Mutating a minibinder against a Frankiaceae TetR regulatory protein

The starting design was an 87-residue, four-helix minibinder modelled against a TetR regulatory protein from Frankiaceae. Every structure and outcome here was computed, and none has experimental confirmation.

Target: MASARYTVFVASLDTQSPAGVEVRKDARGVQTRELLLRAAERLFAEQGIARTSTRQITAEAGISRDAVHYHFGSKSGLVLAIVDSRTGELRSDLERLFAVNVPDRDVTVRDIARAMVAAAAEMAQHETGQYYHPFLIALMNDPEYRHLVSSRATPESDAVVARLTPLTPDIGTAERLFRVASAMTLIIFGTGNGTLAKWVGSQVETTRRHLSMMLTDTVANILAGGSSPEKDAGPEKDAGPGDEAGPSGRDAF

Starting binder: MFEELLKKLEEKFEEMKKGKFDSNEFKELLEIIYKASKEADKEEIKIIIKLLKKMKKYVSKKADESKAYLVAFLYVDIILPNVEKLL

Co-folded model of the target and the binder:
């Protein structure tokens, strides 16, 4: 009787798969749409949105020239569909990672940060997912299309906000959203653009694992926010003698 | 039986070491281990934790070799502490 408790787990480890593959006939439109999404995502990531035509996307996917208009209505519709598809996947990954917590315990800020970095790292290693964060970087820098990044909450951001809210009872919604947006932006650049890692590595020897742990720590600090005002009130001098007039016109929200 | 499960888990992990490492297979193994740990008694959980620490040590050493090992490390670094809390 006790041995049956683990039977399903033992069976899960068996991998015998004799069945042939059957292609569903009604999945053809779904496959076409997905091919367009992945071709567009890669081309946008590599050459920017403005320099990528819908004709180039359909040629890359091996699909008829009118398919982008048919499936997405416009290039803007295609951009949004890429974001919707990937943020849905990221939400599913985040919720799976959150579900491993002990049932009687809320997710900690560090648990949120670990899940966000792990989900991003997993996406970055996949054949097609590796283009998503580079695509977002291109999107955020495009004067015509960048408003689409900020136009609405996403399933991914909603999942993070939901978990962060009970952990940050002392701040308002605007600050919480700003922290989440800041953390997501850091991850997008930290996993989609090698510049941060390359810059650090040019200064000191480090490892990929250590950089990922530092990214996680920094994301957790962003989500948790500042500490005592005393620590912030007297920064021991650090304005280096040669500091430039950086774009600290930060007030520029 | 738990001993049979443990034996199969260890065999699967050793198989993963021999070929091109696939982070998806490693994640699937971790999910099975995690779900089994939720149904395990405290002595069985201690044995599961020992296995997870061994797995974490292995992928941690190799995280600089490939993105797949890095992903595996990040995932087991989430799973292990949460299994430990079941004690």
């Amino acid at each position: 009787m006790a041995s049956a408790r683990y039977t399903v787990f033992v069976a899960s480890l068996d991998t015998q798969s004799p069945a042939g593959v059957e292609v569903r006939k009604d999945a053809r439109g779904v496959q076409t749409r997905e091919l367009l999404l992945r071709a567009a995502e890669r081309l946008f990531a590599e050459q920017g949105i403005a320099r990528t035509s819908t004709r180039q996307i359909t040629a890359e996917a091996g699909i008829s020239r009118d398919a982008v208009h048919y499936h997405f209505g416009s290039k803007s519709g295609l951009v949004l569909a890429i974001v919707d598809s990937r943020t849905g996947e990221l939400r599913s990954d985040l919720e799976r990672l959150f579900a491993v917590n002990v049932p009687d315990r809320d997710v900690t800020v560090r648990d949120i940060a670990r899940a966000m970095v792990a989900a991003a790292a997993e996406m970055a290693q996949h054949e097609t997912g590796q283009y998503y964060h580079p695509f977002l970087i291109a999107l955020m820098n495009d004067p015509e299309y960048r408003h689409l990044v900020s136009s609405r909450a996403t399933p991914e951001s909603d999942a993070v906000v939901a978990r962060l809210t009970p952990l940050t009872p002392d701040i308002g919604t605007a600050e919480r959203l700003f922290r989440v947006a800041s953390a997501m932006t850091l991850i997008i650049f930290g996993t989609g653009n090698g510049t941060l890692a390359k810059w650090v590595g040019s200064q000191v020897e480090t490892t990929r694992r250590h950089l990922s742990m530092m990214l996680t720590d920094t994301v957790a600090n962003i989500l948790a926010g500042g500490s005592s005002p005393e620590k912030d009130a007297g920064p021991e001098k650090d304005a280096g003698p040669g500091d430039e007039a950086g774009p600290s016109g930060r007030d520029a929200f | 039986m738990f001993e049979e499960l443990l034996k199969k888990l260890e065999e699967k992990f050793e198989e993963m070491k021999k070929g091109k490492f696939d982070s998806n297979e490693f994640k699937e193994l971790l999910e099975i281990i995690y779900k089994a740990s939720k149904e395990a008694d405290k002595e069985e959980i201690k044995i599961i934790i020992k296995l997870l620490k061994k797995m974490k040590k292995y992928v941690s050493k190799k995280a600089d070799e490939s993105k797949a090992y890095l992903v595996a490390f990040l995932y087991v670094d989430i799973i292990l502490p949460n299994v430990e809390k079941l004690l």

The binder's first two helices gathered around the target's N-terminal Tyr6, Phe9, Val10 and Leu13. Its fourth helix lay across target Val100, Arg114, Ala118 and Glu122, while the end of its third met target Thr207, Arg208 and Arg209. Each variant was built on and compared with the incumbent, the best design so far. Mutations always refer to the binder.

Ala36→Leu with Phe73→Leu was evaluated for binding, and the predicted call was neutral. In helix 2, position 36 lost its contact with target Phe9 despite growing. In helix 4, Leu73 kept target Arg209 but no longer reached Met213. New hydrogen bonds from binder Ser23 and Asn24 to target Glu122 may have offset the losses. The starting design stayed the incumbent.

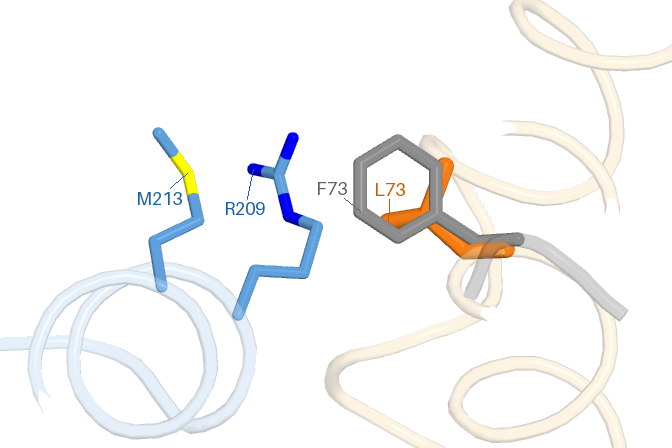
Phe73→Leu beside target Arg209 and Met213, with the old side chain gray, the new one orange and target residues blue. Here and below, any dashes link polar atoms that lie close in one sampled model; the text follows the consensus of the predictions, so the two can differ.

I'd call Leu5→Phe with Ser60→Ala neutral for predicted binding. The ring in helix 1 kept leucine's contacts with target Tyr6, Phe9 and Val10 and added Leu13. Ala60, in helix 3, lacked serine's hydroxyl and simply rested against target Arg209 without the hydrogen bond. A gain may have cancelled a loss, or neither mattered much. Neither was kept.

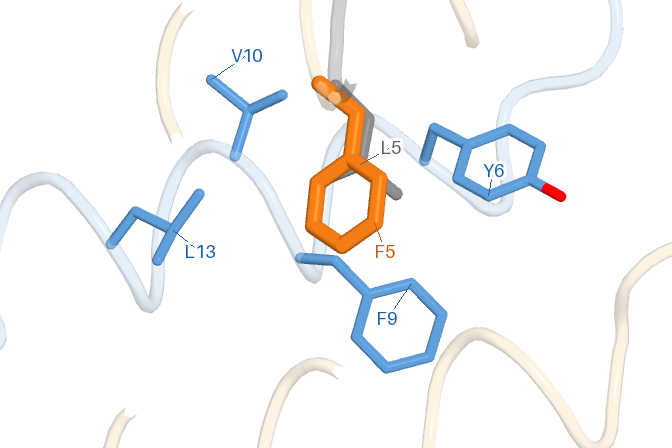
Leu5→Phe among target Tyr6, Phe9, Val10 and Leu13.

Under Glu39→Asp and Asp64→Gly, the predicted interface became far weaker, and the pair was dropped. Glu39 in helix 2 had touched target Arg5 and Phe9. Asp64 in helix 3 had lain against target Thr207 and hydrogen-bonded to the backbone of Arg208 and Arg209, which glycine has no side chain to do. The variant could not be placed reliably, so the cause remained uncertain.

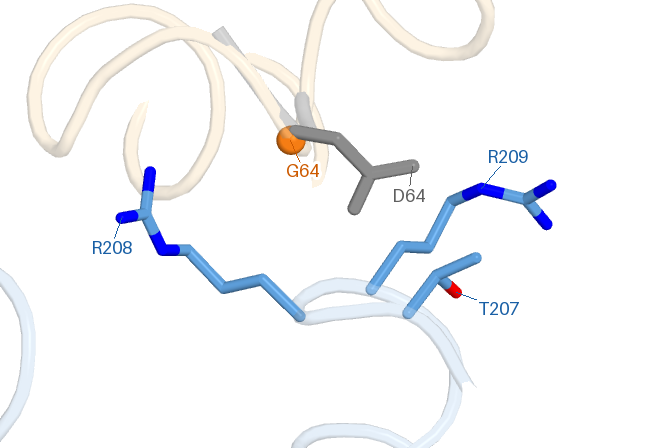
Asp64→Gly near target Thr207, Arg208 and Arg209, with the variant laid onto the earlier design's pose.

After Leu5→Trp and Tyr34→Gly, the binder was predicted to hold on more loosely than the incumbent. The pose shifted, and Trp5 found no stable contact in the patch leucine had occupied. Tyr34 in helix 2 had covered target Val100 and hydrogen-bonded to its backbone, whereas glycine only grazed Val102. Excess bulk at one site or the missing ring at the other could explain this. Both were discarded.

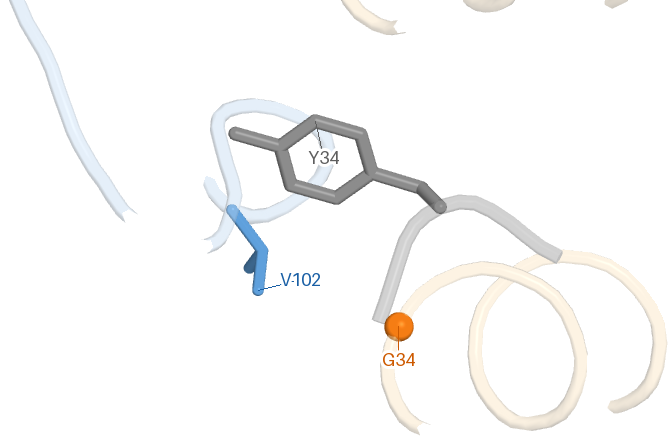
Tyr34→Gly near target Val102, with the old binder laid onto the new pose.

For Ala36→Val with Val71→Gln, the computed verdict on binding was neutral. Val36 touched target Tyr6 as well as Phe9. Gln71, in helix 4, preserved contacts with target Ala121, Glu122 and Gln125, and its amide added hydrogen bonds to the backbone of Ala118 and Glu122. Other contacts came and went, and the incumbent stood.

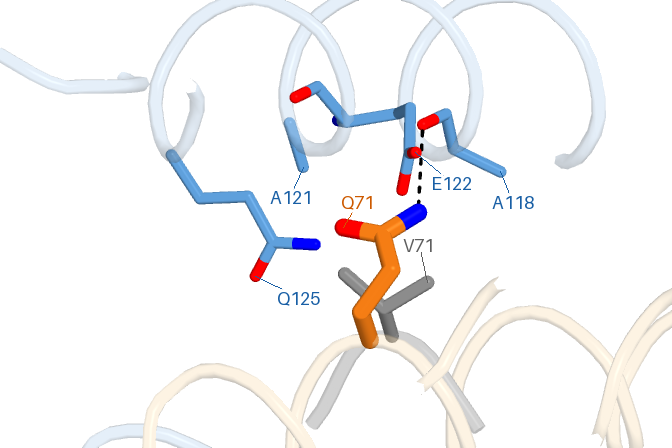
Val71→Gln beside target Ala118, Ala121, Glu122 and Gln125.

I'd rate Leu5→Val with Asp41→Glu as making no real difference to predicted binding. The shorter Val5 retained target Tyr6 but lost Phe9 and Val10. Loop residue 41 went from brushing target Arg5 and Tyr6 to having no regular partner. Leucine's full reach seemed dispensable, though neither mutation was adopted.

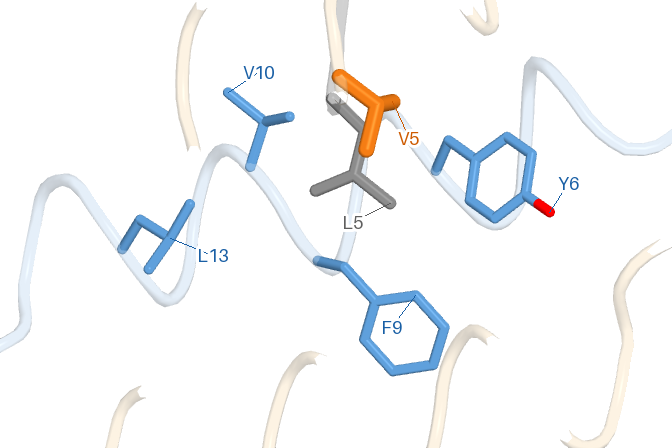
Leu5→Val near target Tyr6, Phe9, Val10 and Leu13.

With Lys35→Leu and Asp64→Glu, the modelled interface became neither stronger nor weaker. Leu35 in helix 2 lay against target Phe9 as lysine had, suggesting that this contact needed the hydrocarbon more than the charge. Glu64 kept a carboxylate and the hydrogen bonds to the backbone of target Arg208 and Arg209. The incumbent remained.

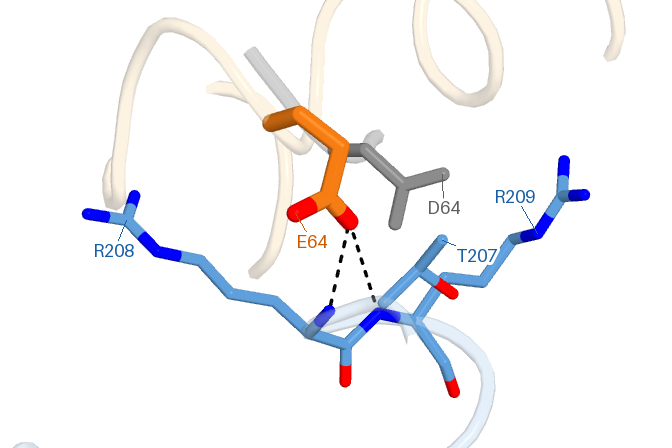
Asp64→Glu beside target Thr207, Arg208 and Arg209.

Following Ala68→Leu and Leu70→Ala, the binder's predicted grip was far looser, with no trustworthy docking position. Both sat early in helix 4, where Ala68 had only skimmed target Gln125 and Leu70 had leaned on Arg208. Crowding at 68 and lost packing at 70 were both plausible causes. The pair was rejected.

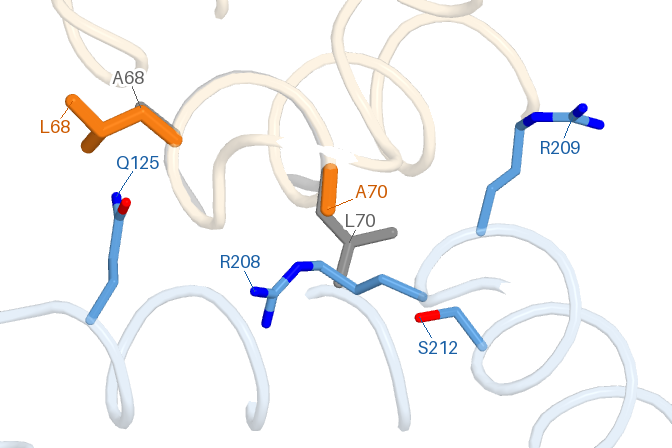
Leu70→Ala and Ala68→Leu near target Gln125, Arg208, Arg209 and Ser212.

Lys35→Arg with Leu74→Tyr was assessed as unfavorable for predicted binding and set aside. Arg35 still touched target Phe9. In helix 4, Leu74 had contacted only target Ala118, while tyrosine also reached Val117, Ala121 and Ser212, hydrogen-bonding to the serine. The richer contacts did not explain the decline, although a large ring might have fitted awkwardly among these small residues.

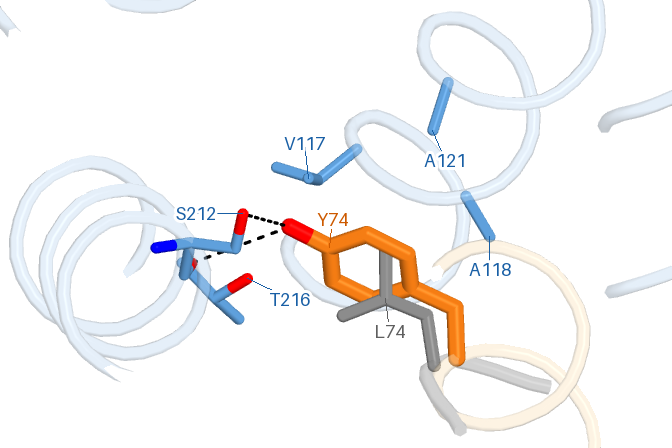
Leu74→Tyr among target Val117, Ala118, Ala121, Ser212 and Thr216.

I'd call Tyr34→Phe with Pro81→Val a predicted winner for binding. Phe34 gave up the hydrogen bond to target Val100 but kept its ring against that residue. Pro81 had lacked a steady partner, whereas valine nestled against target Arg114. Replacing proline also restores a backbone NH, which may have regularized helix 4. Nearby, binder Asn82 gained a hydrogen bond to target Asn101, and Lys85 gained one to Arg105. The two mutations could not be credited separately, and both entered the new incumbent.

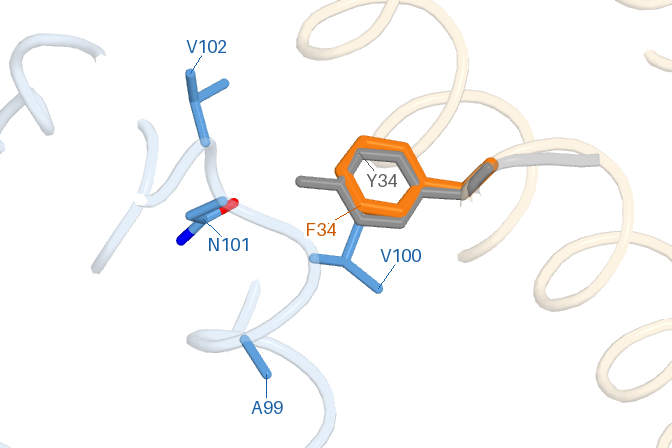
Tyr34→Phe beside target Ala99, Val100, Asn101 and Val102.

Under Ser23→Phe and Lys85→Arg, the predicted interface became stronger. In helix 2, serine's hydrogen bond to target Gln125 gave way to a ring lying against Glu122, and binder Tyr75 also settled onto that glutamate. At the end of helix 4, Arg85 preserved lysine's salt bridge to target Asp111 and exchanged contacts with Arg105 for Val102. The added packing perhaps outweighed its closeness to the target's likewise positive Arg114. This variant became the incumbent.

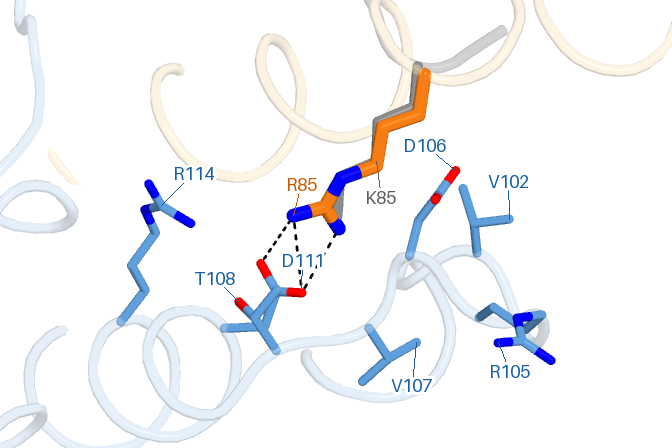
Lys85→Arg near target Val102, Arg105, Asp111 and Arg114.

After Phe23→Asn and Leu70→Val, the binder was expected to hold the target more loosely than the incumbent. Asn23 lost the ring's contact with target Glu122 and scarcely reached Gln125. Val70 still touched target Arg208, but binder Asp64 lost its hydrogen bond to that residue's backbone. Either reduction in size could have contributed, and neither was retained.

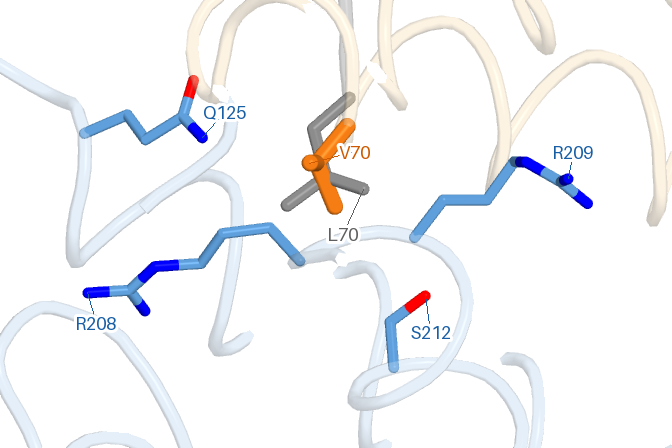
Leu70→Val near target Gln125, Arg208, Arg209 and Ser212.

For Ala63→Leu with Leu70→Val, the predicted effect on binding was unfavorable. Leu63 in helix 3 kept its backbone hydrogen bond to target Arg208 and added packing against Arg208 and Arg209, and Val70 again touched Arg208. However, binder Ser60 lost its hydrogen bond to target Arg209, and Asp64 left Thr207. The recurrence of Val70 cast suspicion on shortening that leucine, though it was never changed alone. The incumbent held.

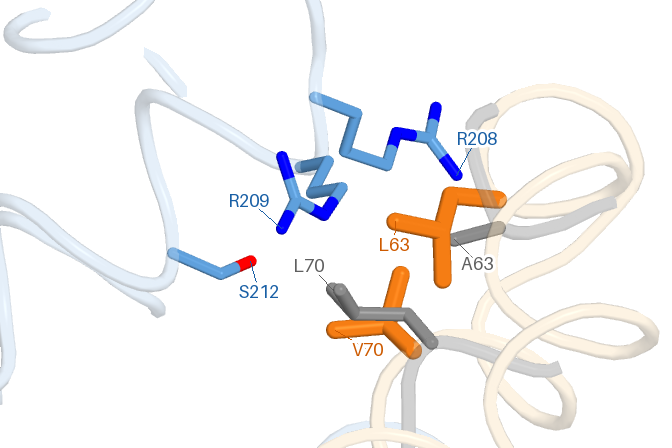
Ala63→Leu and Leu70→Val beside target Arg208, Arg209 and Ser212.

I'd judge Lys35→Trp with Asp64→Trp a heavy loser for predicted binding. Trp35 moved from target Phe9 to Arg5 and Tyr6, and several helix 1 contacts disappeared. Trp64 hardly met target Arg208, forfeiting aspartate's hydrogen bond and its contact with Thr207. As with glycine, losing the carboxylate was a plausible cause, but the bulk at 35 could also have hurt. Both were dropped.

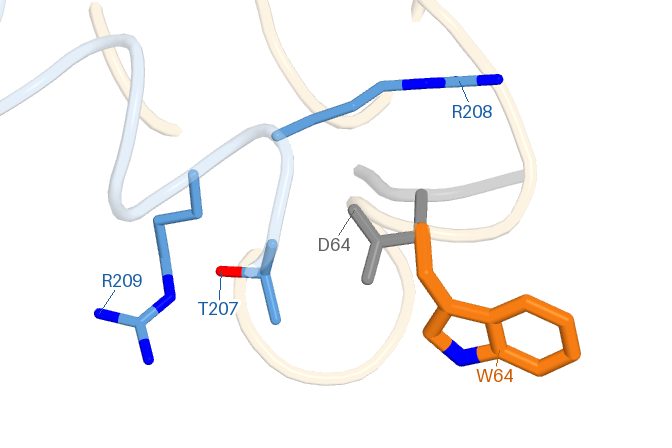
Asp64→Trp near target Thr207, Arg208 and Arg209.

With Met1→Ile and Lys61→Glu, the computed interface stayed about as strong. The N-terminal isoleucine kept target Ser3 and added Tyr6. Position 61 in helix 3 had no consistent target contact with either charge, which probably explained why the reversal was tolerated. Neither went forward.

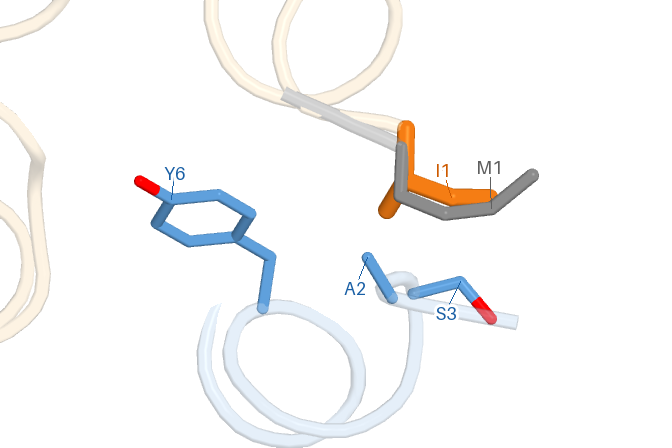
Met1→Ile beside target Ala2, Ser3 and Tyr6.

After Leu5→Val and Ala36→Met, the binder was predicted to hold on about as tightly as the incumbent. Val5 again kept only target Tyr6, while the flexible Met36 reached both Tyr6 and Phe9, perhaps compensating. Binder Lys8 lost its salt bridge to target Asp14 without evident cost. The incumbent was unchanged.

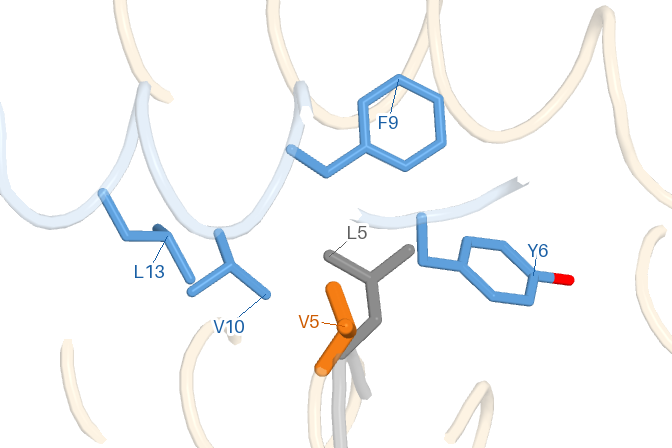
Leu5→Val near target Tyr6, Phe9, Val10 and Leu13.

Glu25→Lys with Ala40→Ser drew a neutral call for predicted binding. Position 25 in helix 2, previously without a steady partner, made a backbone hydrogen bond to target Gln16 and touched Ala19. Loop residue 40 went from grazing target Arg5 and Tyr6 to hydrogen-bonding with Tyr6. Such peripheral bonds may add little when water can satisfy the same groups, and neither mutation was kept.

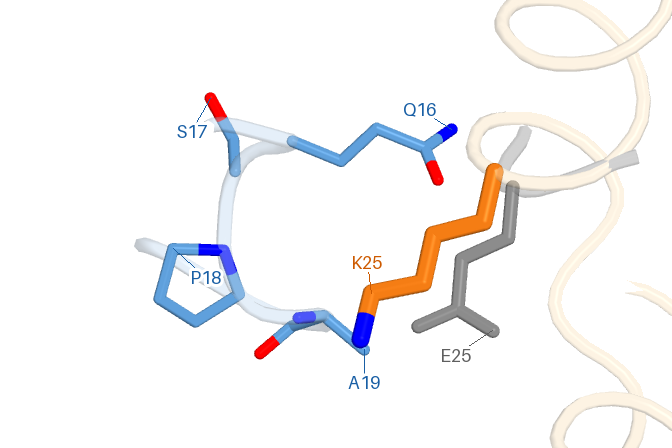
Glu25→Lys near target Gln16, Ser17, Pro18 and Ala19.

The best design overall carried Ser23→Phe, Tyr34→Phe, Pro81→Val and Lys85→Arg. It was predicted to bind far better than the start, with a confidently modelled interface.

Final binder: MFEELLKKLEEKFEEMKKGKFDFNEFKELLEIIFKASKEADKEEIKIIIKLLKKMKKYVSKKADESKAYLVAFLYVDIILVNVERLL

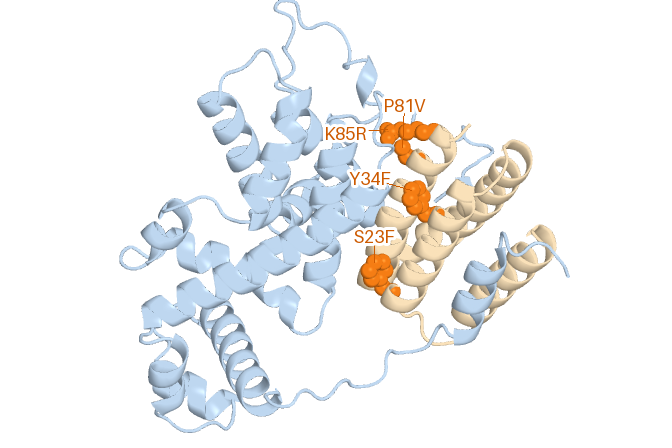
The whole final complex, with the target pale blue, the binder pale orange and side chains that differ from the start as orange spheres.

With the caveat that mutations always came in pairs, the predictions favored building on the target surface around Val100, Asp111, Arg114 and Glu122. That meant aromatic rings at binder positions 23 and 34 to cover target Glu122 and Val100, valine rather than proline at 81 against Arg114, and arginine at 85 to pair with Asp111. At target Thr207 to Arg209, they favored an acidic side chain at binder 64 and leucine at 70. The target's Tyr6 and Phe9 patch accepted various hydrophobic residues at binder 5, 35 and 36 without rewarding them.

The predictions argued against variants with tryptophan at 5, 35 or 64, glycine at 34 or 64, a shortened side chain at 70, or tyrosine at 74. Extra contacts alone were a poor guide to predicted binding.